Biochemist: The target is a NIL domain-containing protein: MEKGMKLKVRKELDGRQQSNIIKLKGSLISKGYTEIIHILDQDDEFHINSFDIEMGTAGEVQEFITAFIAREQLEDSISIFK

The starting antibody Fv, numbered sequentially along each chain, is: VH: QVQLQESGPGLVKPSETLSLTCTVSGFSISDYELHWVRQAPGKGLEWLGVIDPDGTTKYNTPFTSRLTISVDTSKNQFSLKLSSVTAADTAVYYCARADDFILDHWGQGTLVTVSS VL: EIVLTQSPDFQSVTPKEKVTITCRASQSVLRFLHWYQQKPDQSPKLLIKHAKKLASGIPSRFSGSGSGTDFTLTINSLEAEDAATYYCQQGFRFPDTFGQGTKLEIK

Predicted complex (target, then binder):
Amino acid sequence: MEKGMKLKVRKELDGRQQSNIIKLKGSLISKGYTEIIHILDQDDEFHINSFDIEMGTAGEVQEFITAFIAREQLEDSISIFK
Amino acid sequence: QVQLQESGPGLVKPSETLSLTCTVSGFSISDYELHWVRQAPGKGLEWLGVIDPDGTTKYNTPFTSRLTISVDTSKNQFSLKLSSVTAADTAVYYCARADDFILDHWGQGTLVTVSS
Amino acid sequence: EIVLTQSPDFQSVTPKEKVTITCRASQSVLRFLHWYQQKPDQSPKLLIKHAKKLASGIPSRFSGSGSGTDFTLTINSLEAEDAATYYCQQGFRFPDTFGQGTKLEIK
């Protein structure tokens, strides 16, 4: 069973923000939470990054993403989107 | 089996550089955040800094000008250098591994005394 | 910097009693609060992760609770080997910080 997750990512990023967002997405794949992240255009300011996860891991994945965003101070550049 | 072990001189003179190495086994240092934490005699734990798998470091604010954390992946080791030490830097130094930002395995600790 | 304040600093306890230790964060850390046990002359040992999940090999008499700013470590039916210093730690925002510690001694 799977569940869709979406991240809203700002198009204009400085080097630090871009590097850390790439690291976050790579970690989602390397930790086995997902296999593929699709990038969808949304508007002039944001992309949507969409991926599927196993339903039983949704809480763990959300906790990981939330902690990473807080630790790297990325709140202005990336967030979980419903 | 995950293990971490600190090594280095137990005595360092004031104004010199404290240098420690952490040798790990049972995991690759390229896969985990690696931390240094210290504890002055009779005191609590003080976080010093971290190096992550891509080589990015973050240091606790009082140490940003004096602390260097580095990694040697070929030896499965990472190290700490703390410059311009004083008696206030006397402590047991721990290396630790983090998984999901949690310090899940710690070395045994090594006492470093700063004294003339 | 997020300051973690533990209470009490010290507690002398009788075996089989229930012991509670609190940790208060200066700002919310959600559930990213962890507990460590340090026995004399030993390194810290992970006890509780994410406020309430027992680490591998930790006895069920240990439990954790809380979220946000207020957290509690509970030892149900204290045993003699539980005499140690306990630290809370947050990994929510850099720099990582620890509480000042709570020392438990056996009467």

Structural biologist: All the structures and effects on binding are computed predictions, with nothing measured in an assay.

Biochemist: With the starting design as the reference, what does VH Asp100Trp do?

Structural biologist: It ranks about level, so the reference stays. In CDR-H3, Asp100 forms a salt bridge with target Lys31 but sits near the like charge of target Glu60. Tryptophan instead lies against target Lys31, Tyr33, Glu60 and Phe64. The added packing and relief from repulsion may roughly repay the lost charge pair.

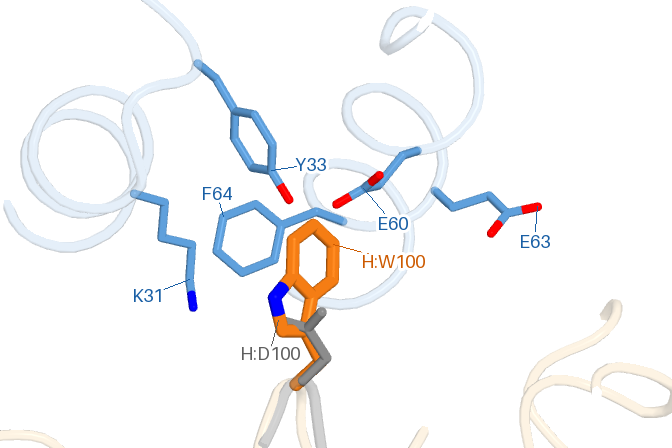
VH Asp100Trp is shown with the old side chain gray, the new one orange, and target Lys31, Tyr33, Glu60, Glu63 and Phe64 blue. In every panel, a dashed line is a polar contact in that particular model; only those that persist from model to model count as bonds in the text.

Biochemist: What about VH Asp52Gly + VL Arg93His?

Structural biologist: That mutant ranks far lower. In the reference, VH Asp52 pairs with target Lys23, while VL Arg93 pairs with target Glu75 and hydrogen-bonds to the backbone of target Ala70. The mutant cannot be placed reliably. Glycine has no charge and histidine is mostly neutral, so lost salt bridges are a plausible cause, but neither swap can be singled out.

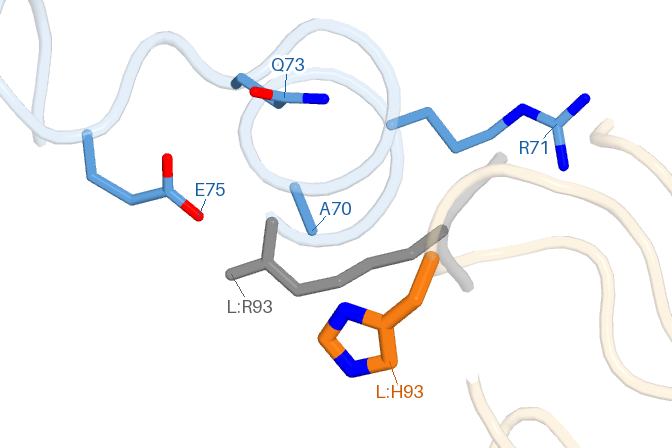
VL Arg93His is overlaid on the earlier design's pose beside target Ala70, Arg71, Gln73 and Glu75.

Biochemist: How does VH Thr56Val fare?

Structural biologist: It is essentially tied by the score and is not kept. This CDR-H2 threonine only grazes target Lys23, and the similarly sized, nonpolar valine makes no lasting contact. The nearby salt bridge from VH Asp54 to target Lys23 disappears without an evident net cost.

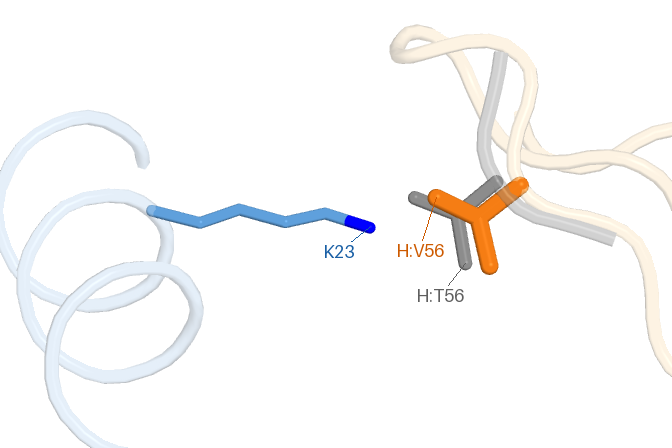
VH Thr56Val appears with target Lys23.

Biochemist: And VH Asp99Trp + VL Asp96Glu?

Structural biologist: The pair is predicted to destabilize the complex. VH Asp99 in CDR-H3 forms a salt bridge with target Lys31, as VL Asp96 in CDR-L3 does with target Arg71. One swap trades an acid for a bulky ring and the other lengthens an acid. No dependable structure emerges, and this mutant alone cannot separate their effects.

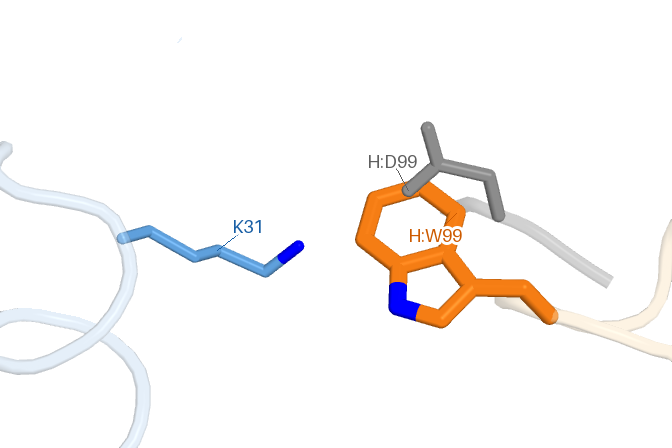
VH Asp99Trp is drawn with target Lys31.

Biochemist: What happens with VL Asp96Glu alone?

Structural biologist: It ranks higher and becomes the reference. Glutamate keeps the salt bridge to target Arg71, and its extra methylene may let the charges meet at a more comfortable angle. Elsewhere, VH Asp100 gains a hydrogen bond to target Tyr33. This points to VH Asp99Trp as the likely liability in the preceding pair.

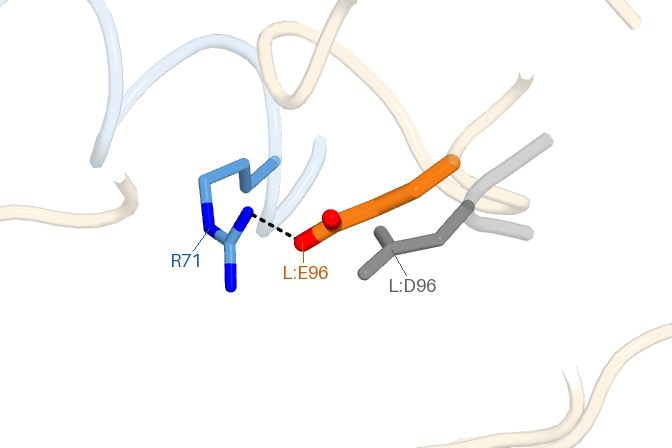
VL Asp96Glu is shown beside target Arg71.

Biochemist: What does VH Thr56Val do on this new background?

Structural biologist: Again the ranking hardly moves, and threonine stays. Its glancing touch on target Lys23 gives way to no persistent contact, which suggests that the threonine hydroxyl contributes little on either background.

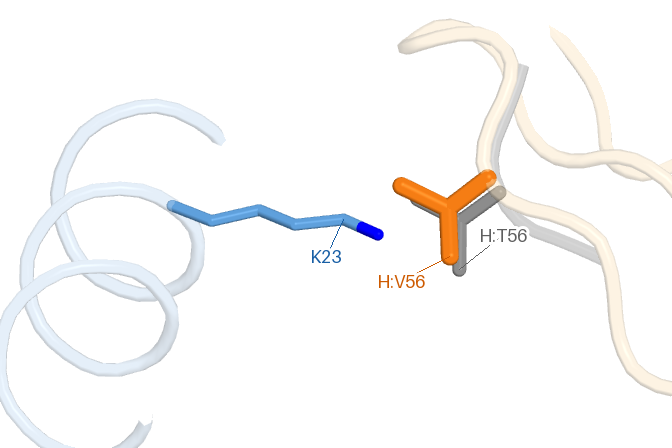
Target Lys23 is drawn alongside VH Thr56Val.

Biochemist: How about VL Phe92Leu + Phe94Arg?

Structural biologist: This mutant is far inferior by the score. In the reference CDR-L3, Phe92 rests on target Ala70 and shares a backbone hydrogen bond with target Arg71, while VL Phe94 lies against that arginine. The mutant's placement is uncertain. Removing aromatic surface and putting a positive charge near target Arg71 could both hurt, but their shares are unknown.

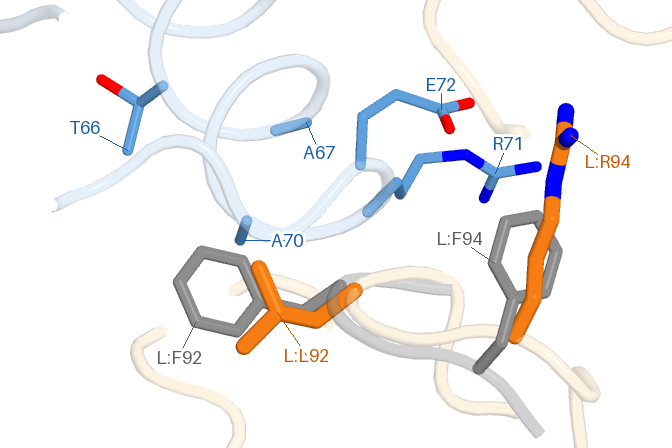
VL Phe92Leu + Phe94Arg is shown with target Thr66, Ala67, Ala70, Arg71 and Glu72.

Biochemist: What comes of VH Phe101Tyr?

Structural biologist: It ranks lower. This CDR-H3 phenylalanine nestles among target Phe64, Ala67, Phe68 and Arg71, whereas tyrosine keeps only Arg71. The salt bridge from VH Glu33 to target Arg71 and the hydrogen bond from VH Asp100 to target Tyr33 also go. The added hydroxyl probably suits this largely nonpolar patch poorly, since burying it means shedding its water.

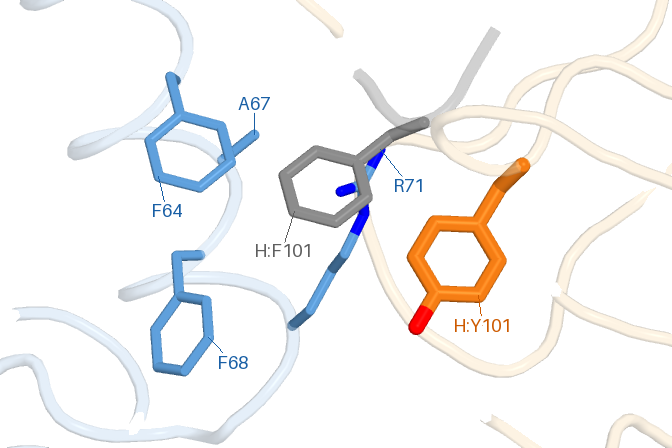
VH Phe101Tyr appears with target Phe64, Ala67, Phe68 and Arg71.

Biochemist: And VL Phe32Gln?

Structural biologist: The prediction is a destabilized complex. The CDR-L1 ring covers Glu63, Thr66 and Ala67 on a target helix, but glutamine reaches only Ala67. VL Leu30 picks up target Thr66, while VH Glu33 loses its bridge to target Arg71. A flexible amide seems a poor substitute for a broad, flat ring here.

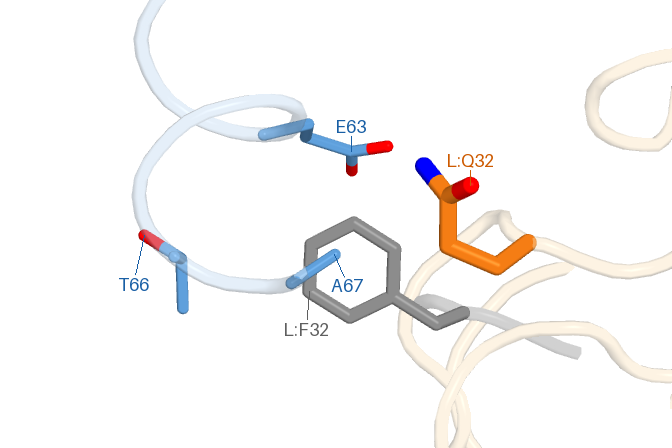
VL Phe32Gln is drawn with target Glu63, Thr66 and Ala67.

Biochemist: Where does VL Arg93Lys rank?

Structural biologist: Lower than the reference. Lysine leans on target Ala70 but makes neither arginine's hydrogen bond to that backbone nor its salt bridge with target Glu75. Charge alone appears insufficient, and the reach and branched hydrogen-bonding head of arginine probably matter.

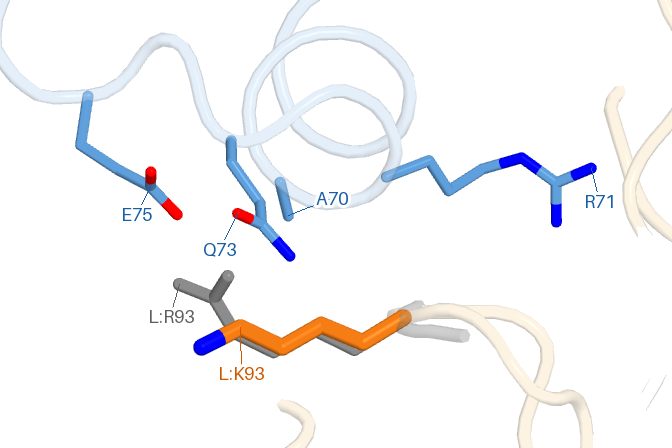
VL Arg93Lys is shown with target Ala70, Arg71, Gln73 and Glu75.

Biochemist: What does VH Ile102Val do?

Structural biologist: It is far superior by the score and joins VL Asp96Glu in the reference. Neither side chain at this CDR-H3 position holds a steady contact with the target. Elsewhere, VL Leu30 gains packing against target Glu63 and Thr66, while VL Phe32 leaves that threonine. Hydrogen bonds from VH Asp100 to target Tyr33 and from VL His50 to target Glu63 vanish, and VH Asp52 nears the like charge of target Glu72. These mixed changes do not explain so large a gain, though a smaller side chain might let the loops settle differently.

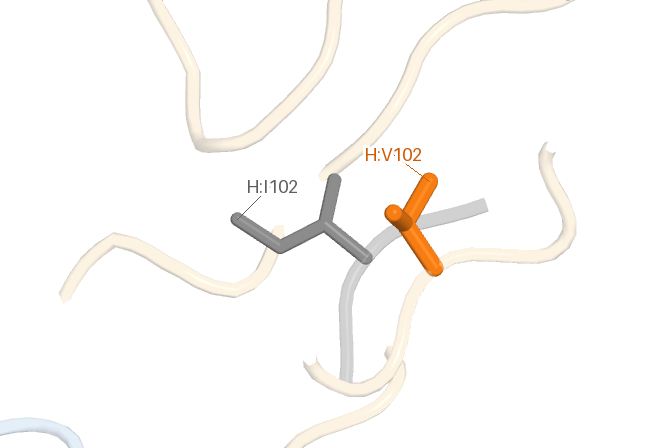
VH Ile102Val is shown with no target residue near enough to draw.

Biochemist: How does VH Phe101Tyr fare next to that valine?

Structural biologist: It is again inferior by the score. This time tyrosine retains target Phe64, Ala67 and Arg71 and gives up only Phe68. A penalty even with most of the packing intact supports the idea that the hydroxyl itself is unwelcome.

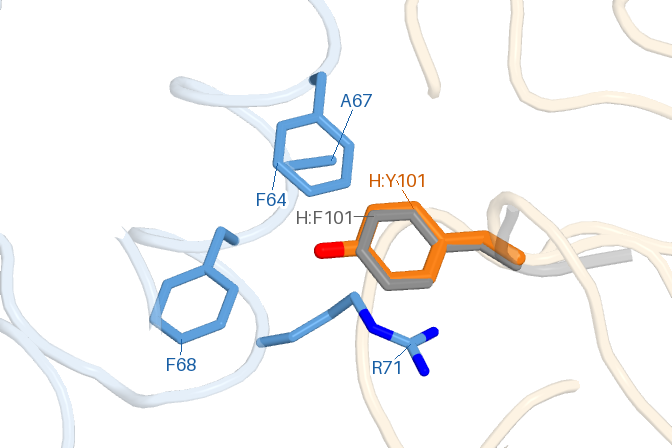
Target Phe64, Ala67, Phe68 and Arg71 are drawn with VH Phe101Tyr.

Biochemist: And VH Phe101Leu?

Structural biologist: That swap is predicted to destabilize the complex greatly. Leucine still touches target Arg71 but loses target Phe64, Ala67 and Phe68. Taken with tyrosine, it suggests that the site needs both the span of an aromatic ring and a nonpolar tip.

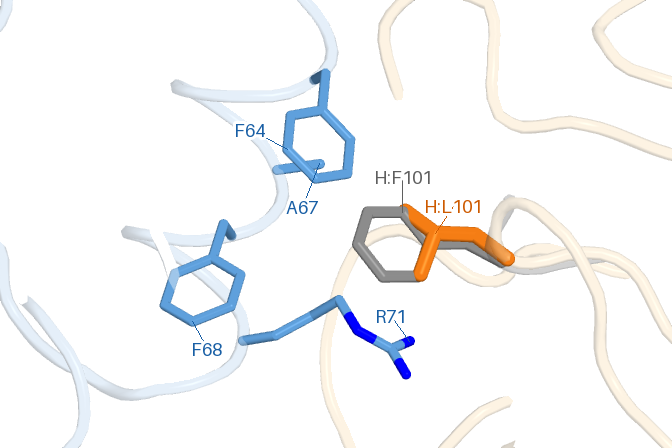
VH Phe101Leu appears with target Phe64, Ala67, Phe68 and Arg71.

Biochemist: What about VL Arg31Ser + Gly91Ser?

Structural biologist: Together they are predicted to stabilize the complex, and both enter the reference. In CDR-L1, Arg31 packs against target Glu63 and forms a salt bridge with it, whereas serine offers a hydrogen bond. In CDR-L3, Ser91 keeps the backbone hydrogen bond that glycine makes to target Arg71. VH Phe101 loses touch with target Phe68, so that contact seems dispensable. Serine may cost less to hold still than a long arginine, or may steady the loop where it replaces glycine, but neither swap is isolated.

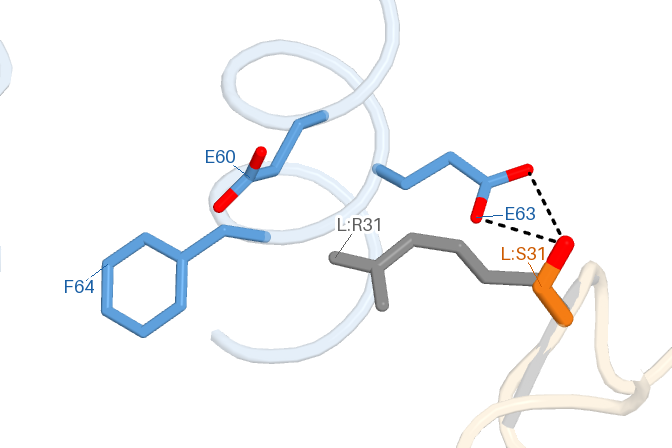
VL Arg31Ser is shown with target Glu60, Glu63 and Phe64.

Biochemist: What is the effect of VL Glu96Gly?

Structural biologist: The mutant ranks far lower. Glycine removes the carboxylate that pairs with target Arg71, and no trustworthy pose results. With aspartate workable and glutamate preferred, this position seems to need an acid that reaches the arginine easily.

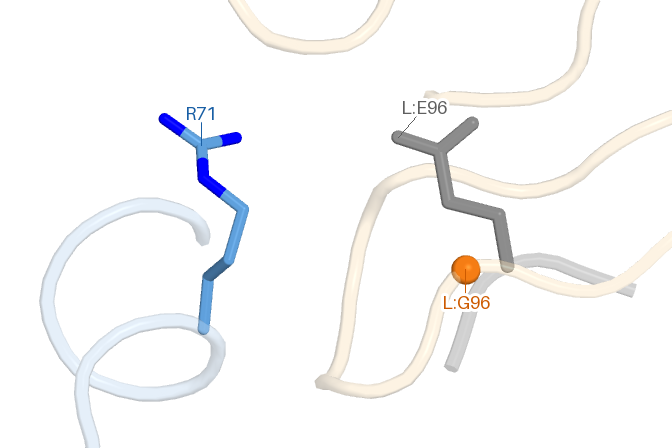
VL Glu96Gly is drawn with target Arg71.

Biochemist: How does VL Ser31Val compare?

Structural biologist: By the score it is far inferior. The hydrogen bond to target Glu63 becomes simple packing, and VL Leu30 loses its contact with that glutamate. Serine and arginine can both offer the carboxylate a polar partner, whereas valine cannot, and its branching may also crowd the loop.

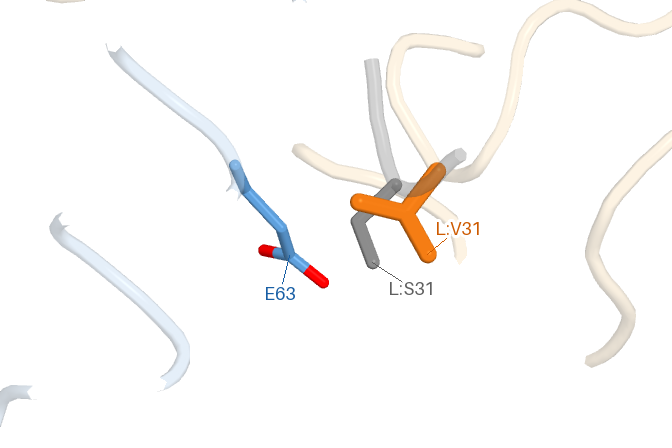
VL Ser31Val appears beside target Glu63.

Biochemist: And VL Phe94Asn?

Structural biologist: A large destabilization is predicted. Phenylalanine lies against target Arg71, which asparagine scarcely brushes, and VH Asp54 loses its bridge to target Lys23. That bridge also goes in the first VH Thr56Val mutant without a clear penalty, so the missing ring is the likelier cause. Aromatic faces generally make good partners for arginine.

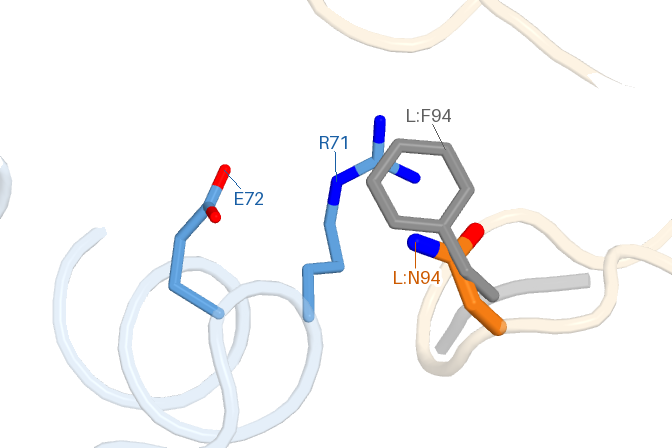
VL Phe94Asn is shown with target Arg71 and Glu72.

Biochemist: What does VH Asp100Glu do?

Structural biologist: It ranks lower. Aspartate's salt bridge with target Lys31 dwindles to a marginal touch. The longer acid probably misplaces its charge without supplying the packing that tryptophan offers. The same extension that helps at VL position 96 is thus unfavorable here.

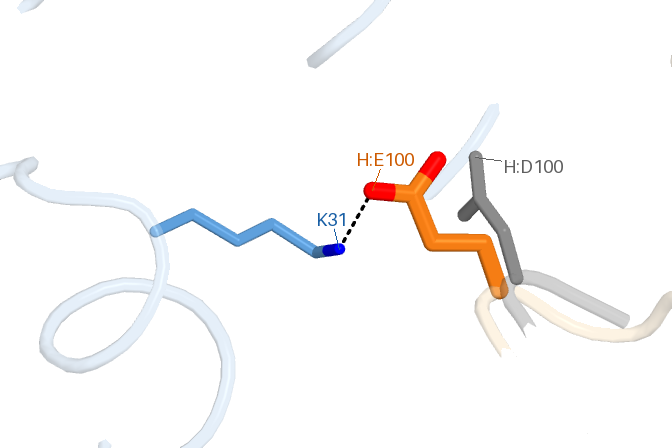
VH Asp100Glu is drawn with target Lys31.

Biochemist: Which design comes out best overall?

Structural biologist: The one carrying VH Ile102Val and VL Arg31Ser + Gly91Ser + Asp96Glu. It ranks far higher than the start, and its interface is predicted with confidence.

Its sequence is: VH: QVQLQESGPGLVKPSETLSLTCTVSGFSISDYELHWVRQAPGKGLEWLGVIDPDGTTKYNTPFTSRLTISVDTSKNQFSLKLSSVTAADTAVYYCARADDFVLDHWGQGTLVTVSS VL: EIVLTQSPDFQSVTPKEKVTITCRASQSVLSFLHWYQQKPDQSPKLLIKHAKKLASGIPSRFSGSGSGTDFTLTINSLEAEDAATYYCQQSFRFPETFGQGTKLEIK

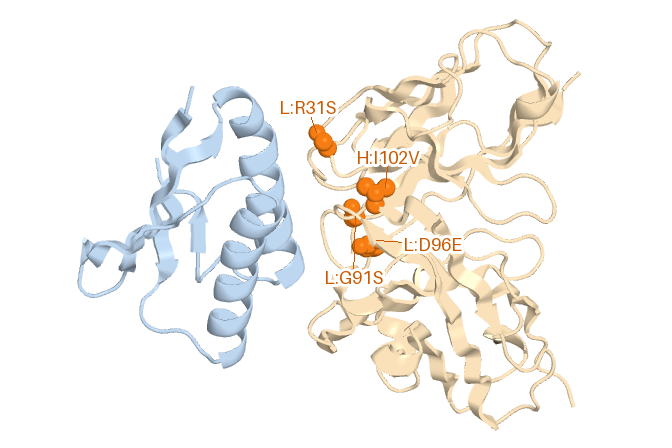
The whole final complex is shown with the target pale blue, the binder pale orange and the side chains that differ from the start as orange spheres.

Biochemist: What does this target want from a binder?

Structural biologist: The predictions favor surrounding target Arg71 with acids and rings: glutamates at VH 33 and VL 96, phenylalanines at VH 101 and VL 94, and a backbone hydrogen bond from VL 91. Along the target helix from Glu63 to Ala70, they favor broad packing from VH Phe101 and VL Leu30, Phe32 and Phe92, with a polar partner such as VL Ser31 for target Glu63.

Around that core, the favored charges have a particular reach: VL Arg93 for target Glu75 and VH Asp100 for target Lys31, although tryptophan ties at VH 100 on the starting background. The final model also pairs VH Asp52 and Asp54 with target Lys23, and VH Lys58 with target Glu72, but no single swap tests those positions. Away from direct contact, valine is strongly favored over isoleucine at VH 102.

The predictions argue against adding a hydroxyl or losing the ring at VH 101, replacing the rings at VL 32 or 94 with amides, removing the acid at VL 96, putting valine at VL 31 and, probably, putting tryptophan at VH 99. They also disfavor lysine at VL 93 and glutamate at VH 100, which keep the charge but lose the salt bridge.